User: The target is a bacterial DUF5615 domain-containing protein.

Target sequence: MTIRLYLDEDVRPLLATVLRSRGYDVLTAAEAGRTGEPDLNQLEYAASEGRAFVTHNIRDFQRLAKEYGQQGLRHGGIVFAPQMPFKDLLRLTLRMLSQVGEEAFQDRVEWLTRFHG

Starting nanobody sequence: QVKLEESGGGSVQAGGSLRLSCAASGHTSSTISMGWFRQVPGKEREGVARIYITSGSTWYADSVRDRFTISQDNAKNTVYLQMNSLKLEDTAIYYCTLRRPPDSPRYPPEDVWGQGTQVTVSS

Here is the predicted structure of the unmutated complex.
């Protein structure tokens, strides 16, 4: 089964639009009505939905990812995306979605740049 | 409101075994997970084991993997921690924890904590 995504509010909404046109299941924080909620709430929502969480806010979510691992808390995966041109963001995200299935991505913490190629 | 009661702590020689119990009471029907943390005075709490109630999936800290087993009895709303091959470094206060969904989806899940039970491992 393909990874389902939850995009942090700092990720361009155009990414969700384009990925959906390709048949991927993507939800944004704005669409979920969660704009401005604390980082923990965003991650917990993504986790409760089984969605991989995509964010440009690397420092805060690295800390939360470490805390989750140290407590045995489950999540659908966390993807750190550095700031980059949209064409690169889209290309790397599409590669990630093509290379890893949803089950295998559970509890993983990855840099989006790992999926270059 | 959910309350947790731990039991089964005590003293044991290294290499021995203990079984901790944690009984949950109150509104427990939607419990996400239950687990155990431990704390040595002067140090941060550390996670030990967790079980997800619906799936039965388990997690263990590396330091206890293959020695400790978490299990559940859903009819009694109770989880157990079987601790085998105990070591001096397992000496700590063990806390039961329960994670439940928030009343409103805008809030994070709630963590409930027990009062702790002492485990002492001696040579």
């Amino acid at each position: 089964m393909t990874i389902r995504l939850y995009l942090d509010e700092d990720v361009r909404p155009l990414l969700a639009t384009v990925l959906r046109s390709r048949g991927y299941d993507v939800l944004t924080a704005a669409e979920a009505g969660r704009t401005g909620e604390p980082d923990l709430n965003q991650l917990e929502y993504a986790a409760s939905e089984g969605r991989a969480f995509v964010t440009h806010n690397i420092r805060d979510f690295q800390r939360l990812a470490k805390e989750y691992g140290q407590q045995g808390l489950r999540h659908g995966g966390i993807v750190f995306a550095p700031q980059m041109p949209f064409k690169d963001l889209l290309r790397l995200t599409l590669r990630m979605l093509s290379q890893v299935g949803e089950e295998a991505f559970q509890d993983r913490v990855e840099w989006l740049t790992r999926f270059h190629g | 409101q959910v309350k947790l009661e731990e039991s089964g702590g005590g003293s044991v020689q290294a290499g021995g075994s203990l079984r901790l119990s944690c009984a949950a009471s109150g509104h427990t029907s939607s419990t996400i997970s239950m687990g155990w943390f431990r704390q040595v005075p002067g140090k941060e709490r550390e996670g030990v084991a967790r079980i997800y109630i619906t799936s039965g999936s388990t997690w263990y800290a590396d330091s206890v993997r293959d020695r400790f087993t978490i299990s559940q009895d859903n009819a009694k709303n109770t989880v157990y921690l079987q601790m085998n091959s105990l070591k001096l470094e397992d000496t700590a206060i063990y806390y039961c924890t329960l994670r439940r969904p928030p009343d409103s989806p805008r809030y994070p899940p709630e963590d409930v904590w027990g009062q702790g039970t002492q485990v002492t491992v001696s040579s």

Advisor: All structures and binding effects discussed here are inferred by computation, not measured.

User: The first candidate is p.Ser57Asp, numbering sequentially along each chain. The binder's Ser57, in CDR2, only grazes target Arg74. Is this replacement a gain or a loss for binding?

Advisor: Seemingly neither; the prediction is a wash. Asp57 rests against target Arg74 and forms a salt bridge with it. The charges are complementary, but the cost of drawing them out of water may cancel the benefit. The starting sequence remains the working design.

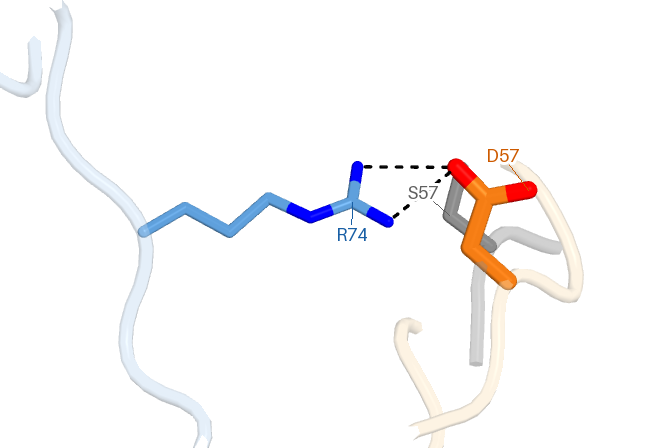
The p.Ser57Asp site beside target Arg74, with the old side chain in gray, the new one in orange and the target in blue. Dashes in these pictures mark polar contacts in a single prediction; the discussion ignores those that don't recur across predictions.

User: In CDR3, Arg106 forms a salt bridge with target Glu37 and hydrogen-bonds to the backbone of target Gly33, while its own backbone bonds to target Asn41. Does p.Arg106Tyr outperform the working design?

Advisor: No, it is predicted to underperform badly, and Arg106 stays. No reliable binding pose emerges, so the tyrosine's contacts are unknown. A stiff, neutral ring probably makes a poor substitute for a flexible, positive side chain near the acidic Glu37.

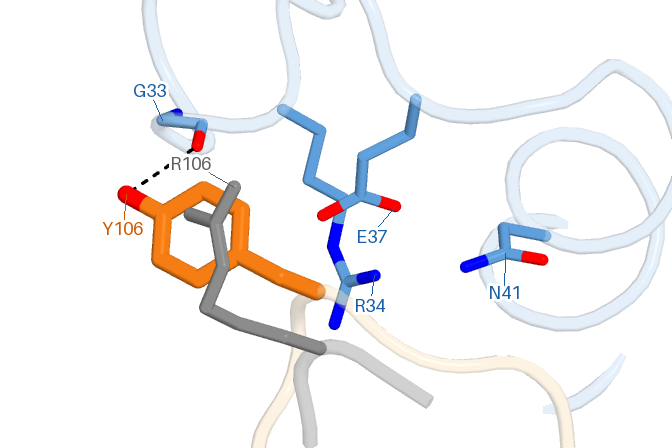
The p.Arg106Tyr site with target Gly33, Arg34, Glu37 and Asn41.

User: Tyr52 in CDR2 lies against target Arg74 and hydrogen-bonds to the target backbone at Gly72 and Arg74. What is the expected outcome of p.Tyr52Leu?

Advisor: Probably much diminished binding, so the replacement is dropped. This candidate cannot be placed on the target with confidence. Leucine has neither a hydroxyl to bond with the target loop nor a flat ring to lay against arginine, and either loss could matter.

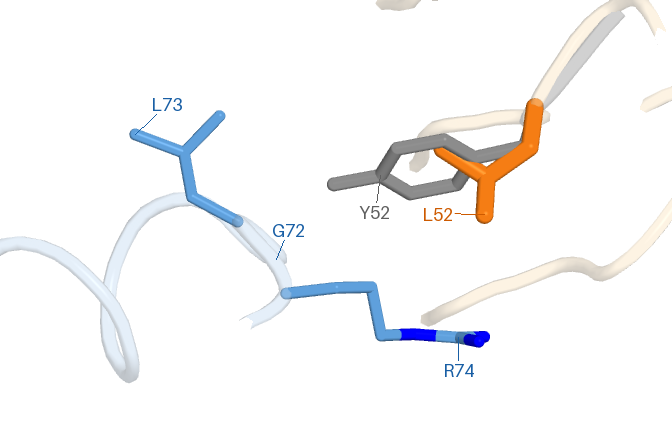
The p.Tyr52Leu candidate overlaid on the earlier pose, with target Gly72, Leu73 and Arg74.

User: Arg99 in CDR3 makes a salt bridge with target Glu44 and leans on target Leu73. Which direction does affinity move with p.Arg99Met?

Advisor: Sharply downward in the prediction, so Arg99 is kept. The modelled complex is too uncertain to show new contacts. Methionine could offer Leu73 a nonpolar surface, but it cannot pair with Glu44, which suggests that length and greasiness are not enough here.

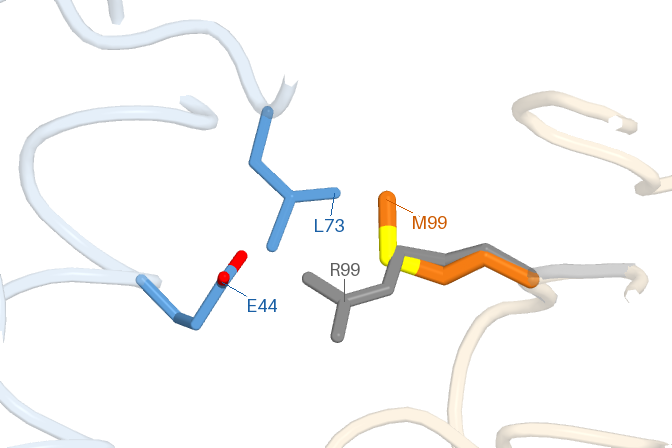
The p.Arg99Met candidate overlaid on the earlier pose, with target Glu44 and Leu73.

User: Arg50 in CDR2 hydrogen-bonds to the backbone of target Gln71 and sits against target Leu73. In your view, is p.Arg50Lys a gain or a loss?

Advisor: A large predicted loss, with no dependable pose, and it is not carried forward. Lysine keeps the positive charge, so the position seems to need something more specific, perhaps arginine's longer reach and its flat guanidinium group of hydrogen-bond donors.

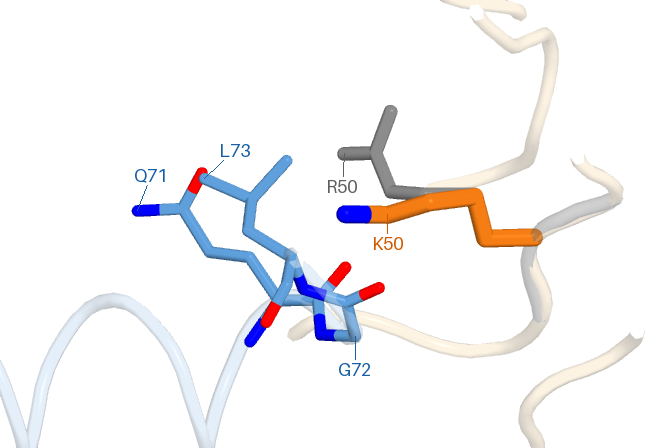
The p.Arg50Lys candidate overlaid on the earlier pose, with target Gln71, Gly72 and Leu73.

User: Pro105 in CDR3 hydrogen-bonds through its backbone to target Arg34. Does p.Pro105Tyr bind better than the working design?

Advisor: No, it is computed to do far worse, and proline stays. Where this candidate would sit is unclear. Tyrosine could in principle make the same backbone bond, so the likely trouble is the loss of proline's restraint on the loop, or the added bulk.

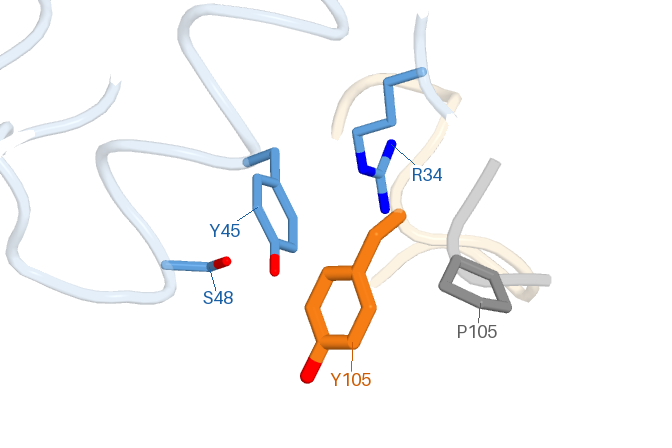
The p.Pro105Tyr candidate overlaid on the earlier pose, with target Arg34, Tyr45 and Ser48.

User: Pro109, also in CDR3, rests on Glu44 in a target helix. What binding outcome is expected of p.Pro109Leu?

Advisor: Probably much improved binding, and this candidate becomes the working design. Leu109 touches both Leu40 and Glu44 of the target, and its backbone hydrogen-bonds to target Asn41. Leucine offers more nonpolar reach and a backbone NH that proline lacks, which may let the loop settle against the helix.

Other contacts shift too. Binder Arg99 gains a hydrogen bond to target Tyr68, and the backbones of binder Pro105 and Tyr107 gain bonds to Asn41. Meanwhile, binder Tyr52 loses its bond to target Gly72, and binder Arg106 loses its bond to target Gly33 and its salt bridge with Glu37.

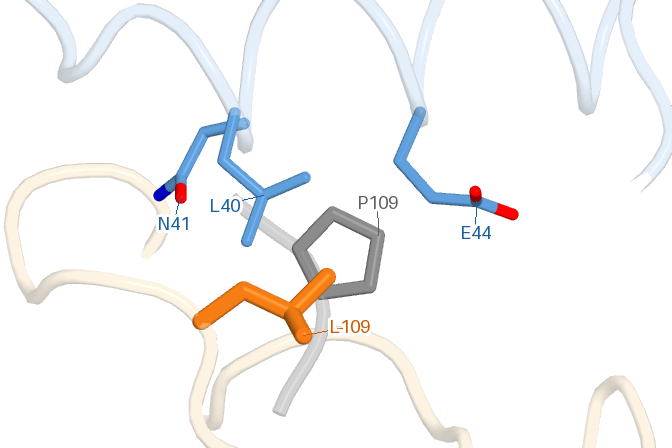
The p.Pro109Leu site with target Leu40, Asn41 and Glu44, the old binder overlaid on the new pose.

User: With Leu109 in place, binder Arg50 still meets the target's Gln71 backbone and Leu73. Which way does affinity go with p.Arg50Ser?

Advisor: Predicted affinity falls steeply, and the working design is unchanged. No trustworthy pose is found. Serine is probably too short to reach either partner, and together with the lysine result this points to a need for arginine's particular geometry.

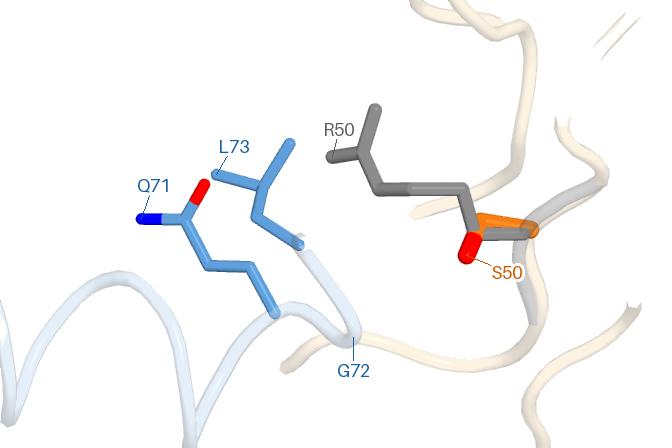
The p.Arg50Ser candidate overlaid on the earlier pose, with target Gln71, Gly72 and Leu73.

User: Binder Pro105 now lies against target Glu37, with its backbone bonded to target Asn41. Is p.Pro105Ser a gain or a loss?

Advisor: Seemingly a heavy loss, by the prediction, so it is set aside. Serine's contacts cannot be read with confidence. Since a small residue fares poorly just as tyrosine does, the missing proline ring is a better explanation than crowding alone.

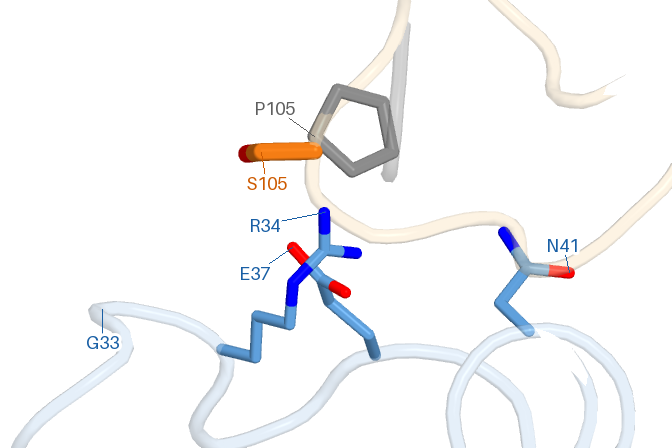
The p.Pro105Ser candidate overlaid on the earlier pose, with target Gly33, Arg34, Glu37 and Asn41.

User: Trp59 in CDR2 covers target Gln70, Gln71 and Gly72, where a helix runs into a loop. Does p.Trp59Ser outperform the working design?

Advisor: No, it is predicted to fall far short, with no well-defined complex, and Trp59 remains. The broad indole ring can span several residues at this helix end, whereas serine would probably leave most of that surface uncovered.

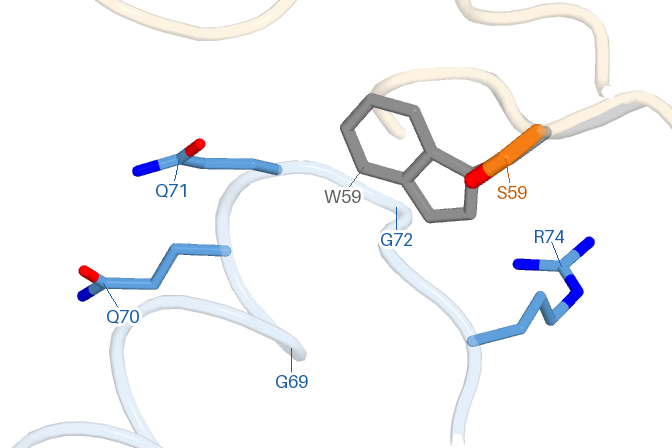
The p.Trp59Ser candidate overlaid on the earlier pose, with target Gly69 through Gly72 and Arg74.

User: What is the expected outcome of p.Pro105Gly, which removes the binder's ring from beside target Glu37, at a position whose backbone bonds to target Asn41?

Advisor: Probably greatly diminished binding, so it is not adopted. The candidate has no convincing placement. Glycine gives the backbone the most freedom of any residue, and a looser CDR3 may be harder to hold in the shape that meets Asn41.

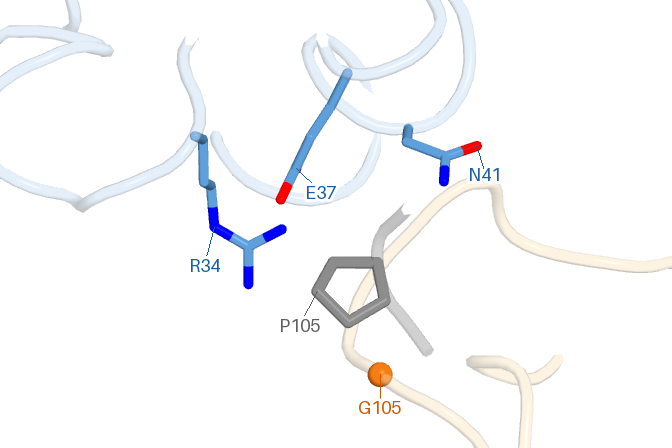
The p.Pro105Gly candidate overlaid on the earlier pose, with target Arg34, Glu37 and Asn41.

User: On the target, Glu44, Tyr68 and Leu73 now give binder Arg99 a salt bridge, a hydrogen bond and a packing surface, respectively. Where does affinity move with p.Arg99Lys?

Advisor: Far downward, as modelled, and arginine is retained. Lysine's contacts are uncertain. Neither methionine's nonpolar chain nor lysine's charge suffices, so the guanidinium group may be needed to engage Glu44 and, in this working design, Tyr68 at the same time.

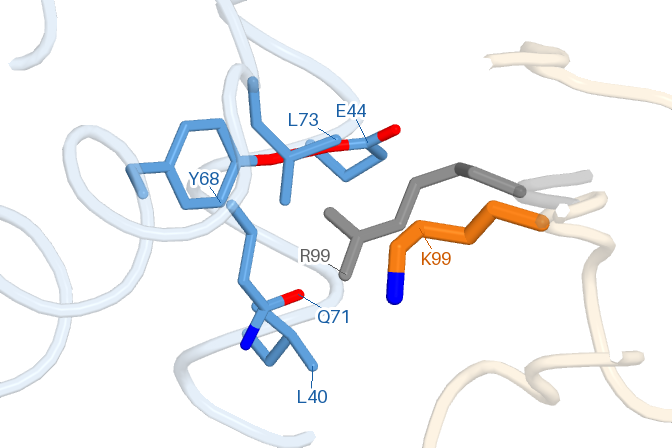
The p.Arg99Lys site with target Leu40, Glu44, Tyr68, Gln71 and Leu73.

User: Returning to binder Pro105 and its contacts with target Glu37 and Asn41, is p.Pro105Ala a gain or a loss?

Advisor: A large computed loss, without a credible pose, so Pro105 stays. Alanine is small and nonpolar but does not tie down the backbone. Tyrosine, serine, glycine and alanine all fit the inference that proline's ring shapes this loop for binding.

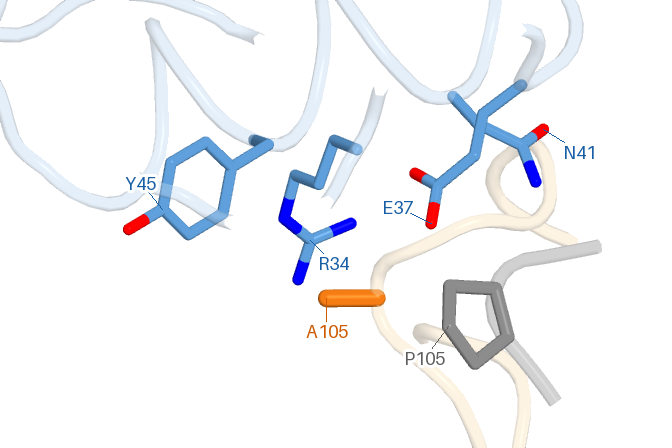
The p.Pro105Ala candidate overlaid on the earlier pose, with target Arg34, Glu37, Asn41 and Tyr45.

User: Tyr107 in CDR3 uses its backbone to hydrogen-bond to target Asn41. Does p.Tyr107Val outperform the working design?

Advisor: Yes, it is predicted to outperform, and Val107 joins Leu109 in the working design. Valine keeps the backbone bond to Asn41, while binder Arg50 gains a hydrogen bond to the side chain of target Gln71. The local contacts do not explain the improvement. A compact, branched residue might favor a useful loop shape, but that is conjecture.

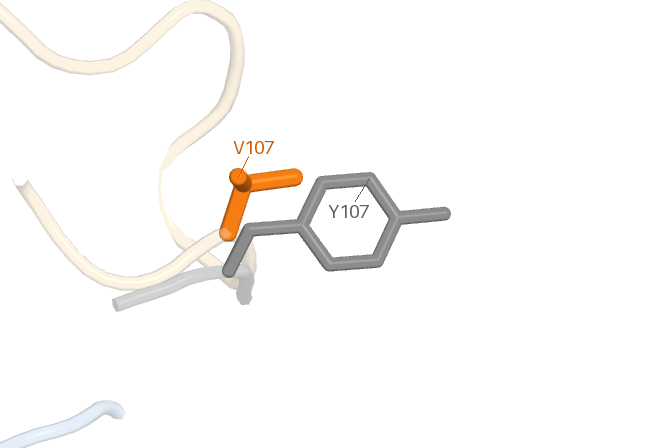
The p.Tyr107Val site, with no target residue near enough to be drawn.

User: Binder Arg50 now bonds to both the backbone and side chain of target Gln71 and still touches target Leu73. What outcome is expected of p.Arg50Tyr?

Advisor: Probably much weaker binding, so the replacement is discarded. The prediction settles on no clear pose. Tyrosine is large and can hydrogen-bond, but like lysine and serine it presumably cannot reproduce the way arginine presents its donors to Gln71.

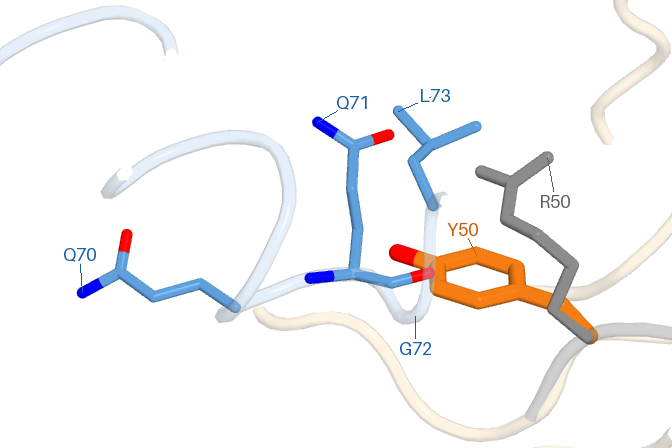
The p.Arg50Tyr candidate overlaid on the earlier pose, with target Gln70 through Leu73.

User: Ser33 in CDR1 just brushes target Leu73. Which direction does affinity move with p.Ser33Asn?

Advisor: Predicted affinity stays about where it is, and the working design keeps Ser33. Asn33 is likewise in only marginal contact with Leu73, a nonpolar residue to which its amide probably offers little. Binder Arg50 loses its bond to the target's Gln71 side chain, suggesting that this bond alone is not decisive.

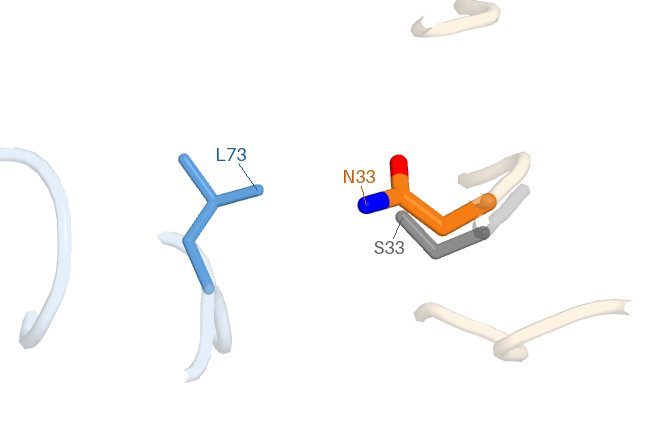
The p.Ser33Asn site with target Leu73.

User: Binder Arg106 now only skims target Glu37, Pro38 and Asn41. Is p.Arg106Lys a gain or a loss?

Advisor: Seemingly neither; the two are predicted to bind about alike, so Arg106 stays. Lys106 makes the same faint contacts. A flexible, positive side chain may be enough here, which would also fit the poor tyrosine result, although that comes from the starting design with its Glu37 salt bridge.

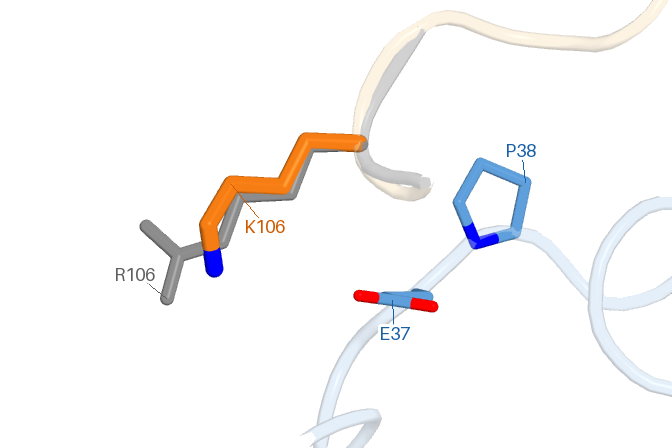
The p.Arg106Lys site with target Glu37 and Pro38.

User: Which design is best overall?

Advisor: The one carrying p.Pro109Leu and p.Tyr107Val. It is predicted to bind far better than the starting nanobody, and its interface is modelled with confidence.

Final sequence: QVKLEESGGGSVQAGGSLRLSCAASGHTSSTISMGWFRQVPGKEREGVARIYITSGSTWYADSVRDRFTISQDNAKNTVYLQMNSLKLEDTAIYYCTLRRPPDSPRVPLEDVWGQGTQVTVSS

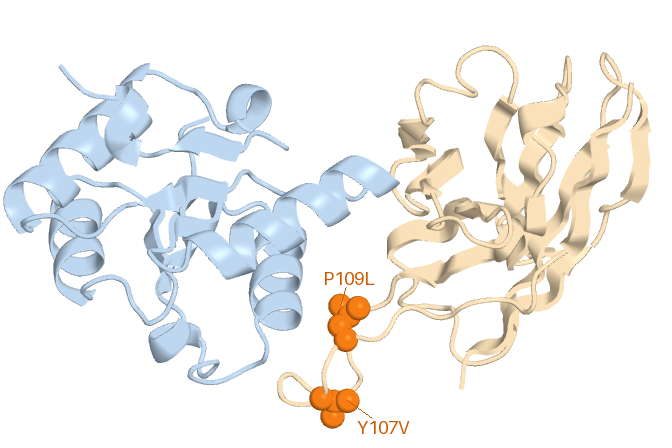
The whole final complex, with the target in pale blue, the binder in pale orange and the side chains of binder Val107 and Leu109 as orange spheres.

User: What does this target want from a binder?

Advisor: The predictions favor a binder that holds two patches. At target Gln70 through Arg74, they favor aromatic cover and well-placed hydrogen bonds: binder Trp59 over the helix end, Tyr52 against target Arg74, and Arg50 bonded to target Gln71. Framework Phe37 also touches Gln71, though no candidate tests it. Binder Arg99 links the patches by reaching target Glu44, Tyr68 and Leu73.

At target Glu37 through Glu44, they favor a CDR3 that presents its backbone to Asn41. That means rigid proline at binder position 105, compact valine at 107, and nonpolar leucine at 109 against target Leu40 and Glu44. Binder Pro108, also untested, rests on target Pro38.

The predictions argue against replacing binder Arg50 or Arg99, even with lysine, removing the rings of Tyr52, Trp59 or Pro105, or putting tyrosine at 106. Asn33, Asp57 and Lys106 appear tolerated at the binder's lightly touching positions, but bring no expected gain, even where a new salt bridge forms.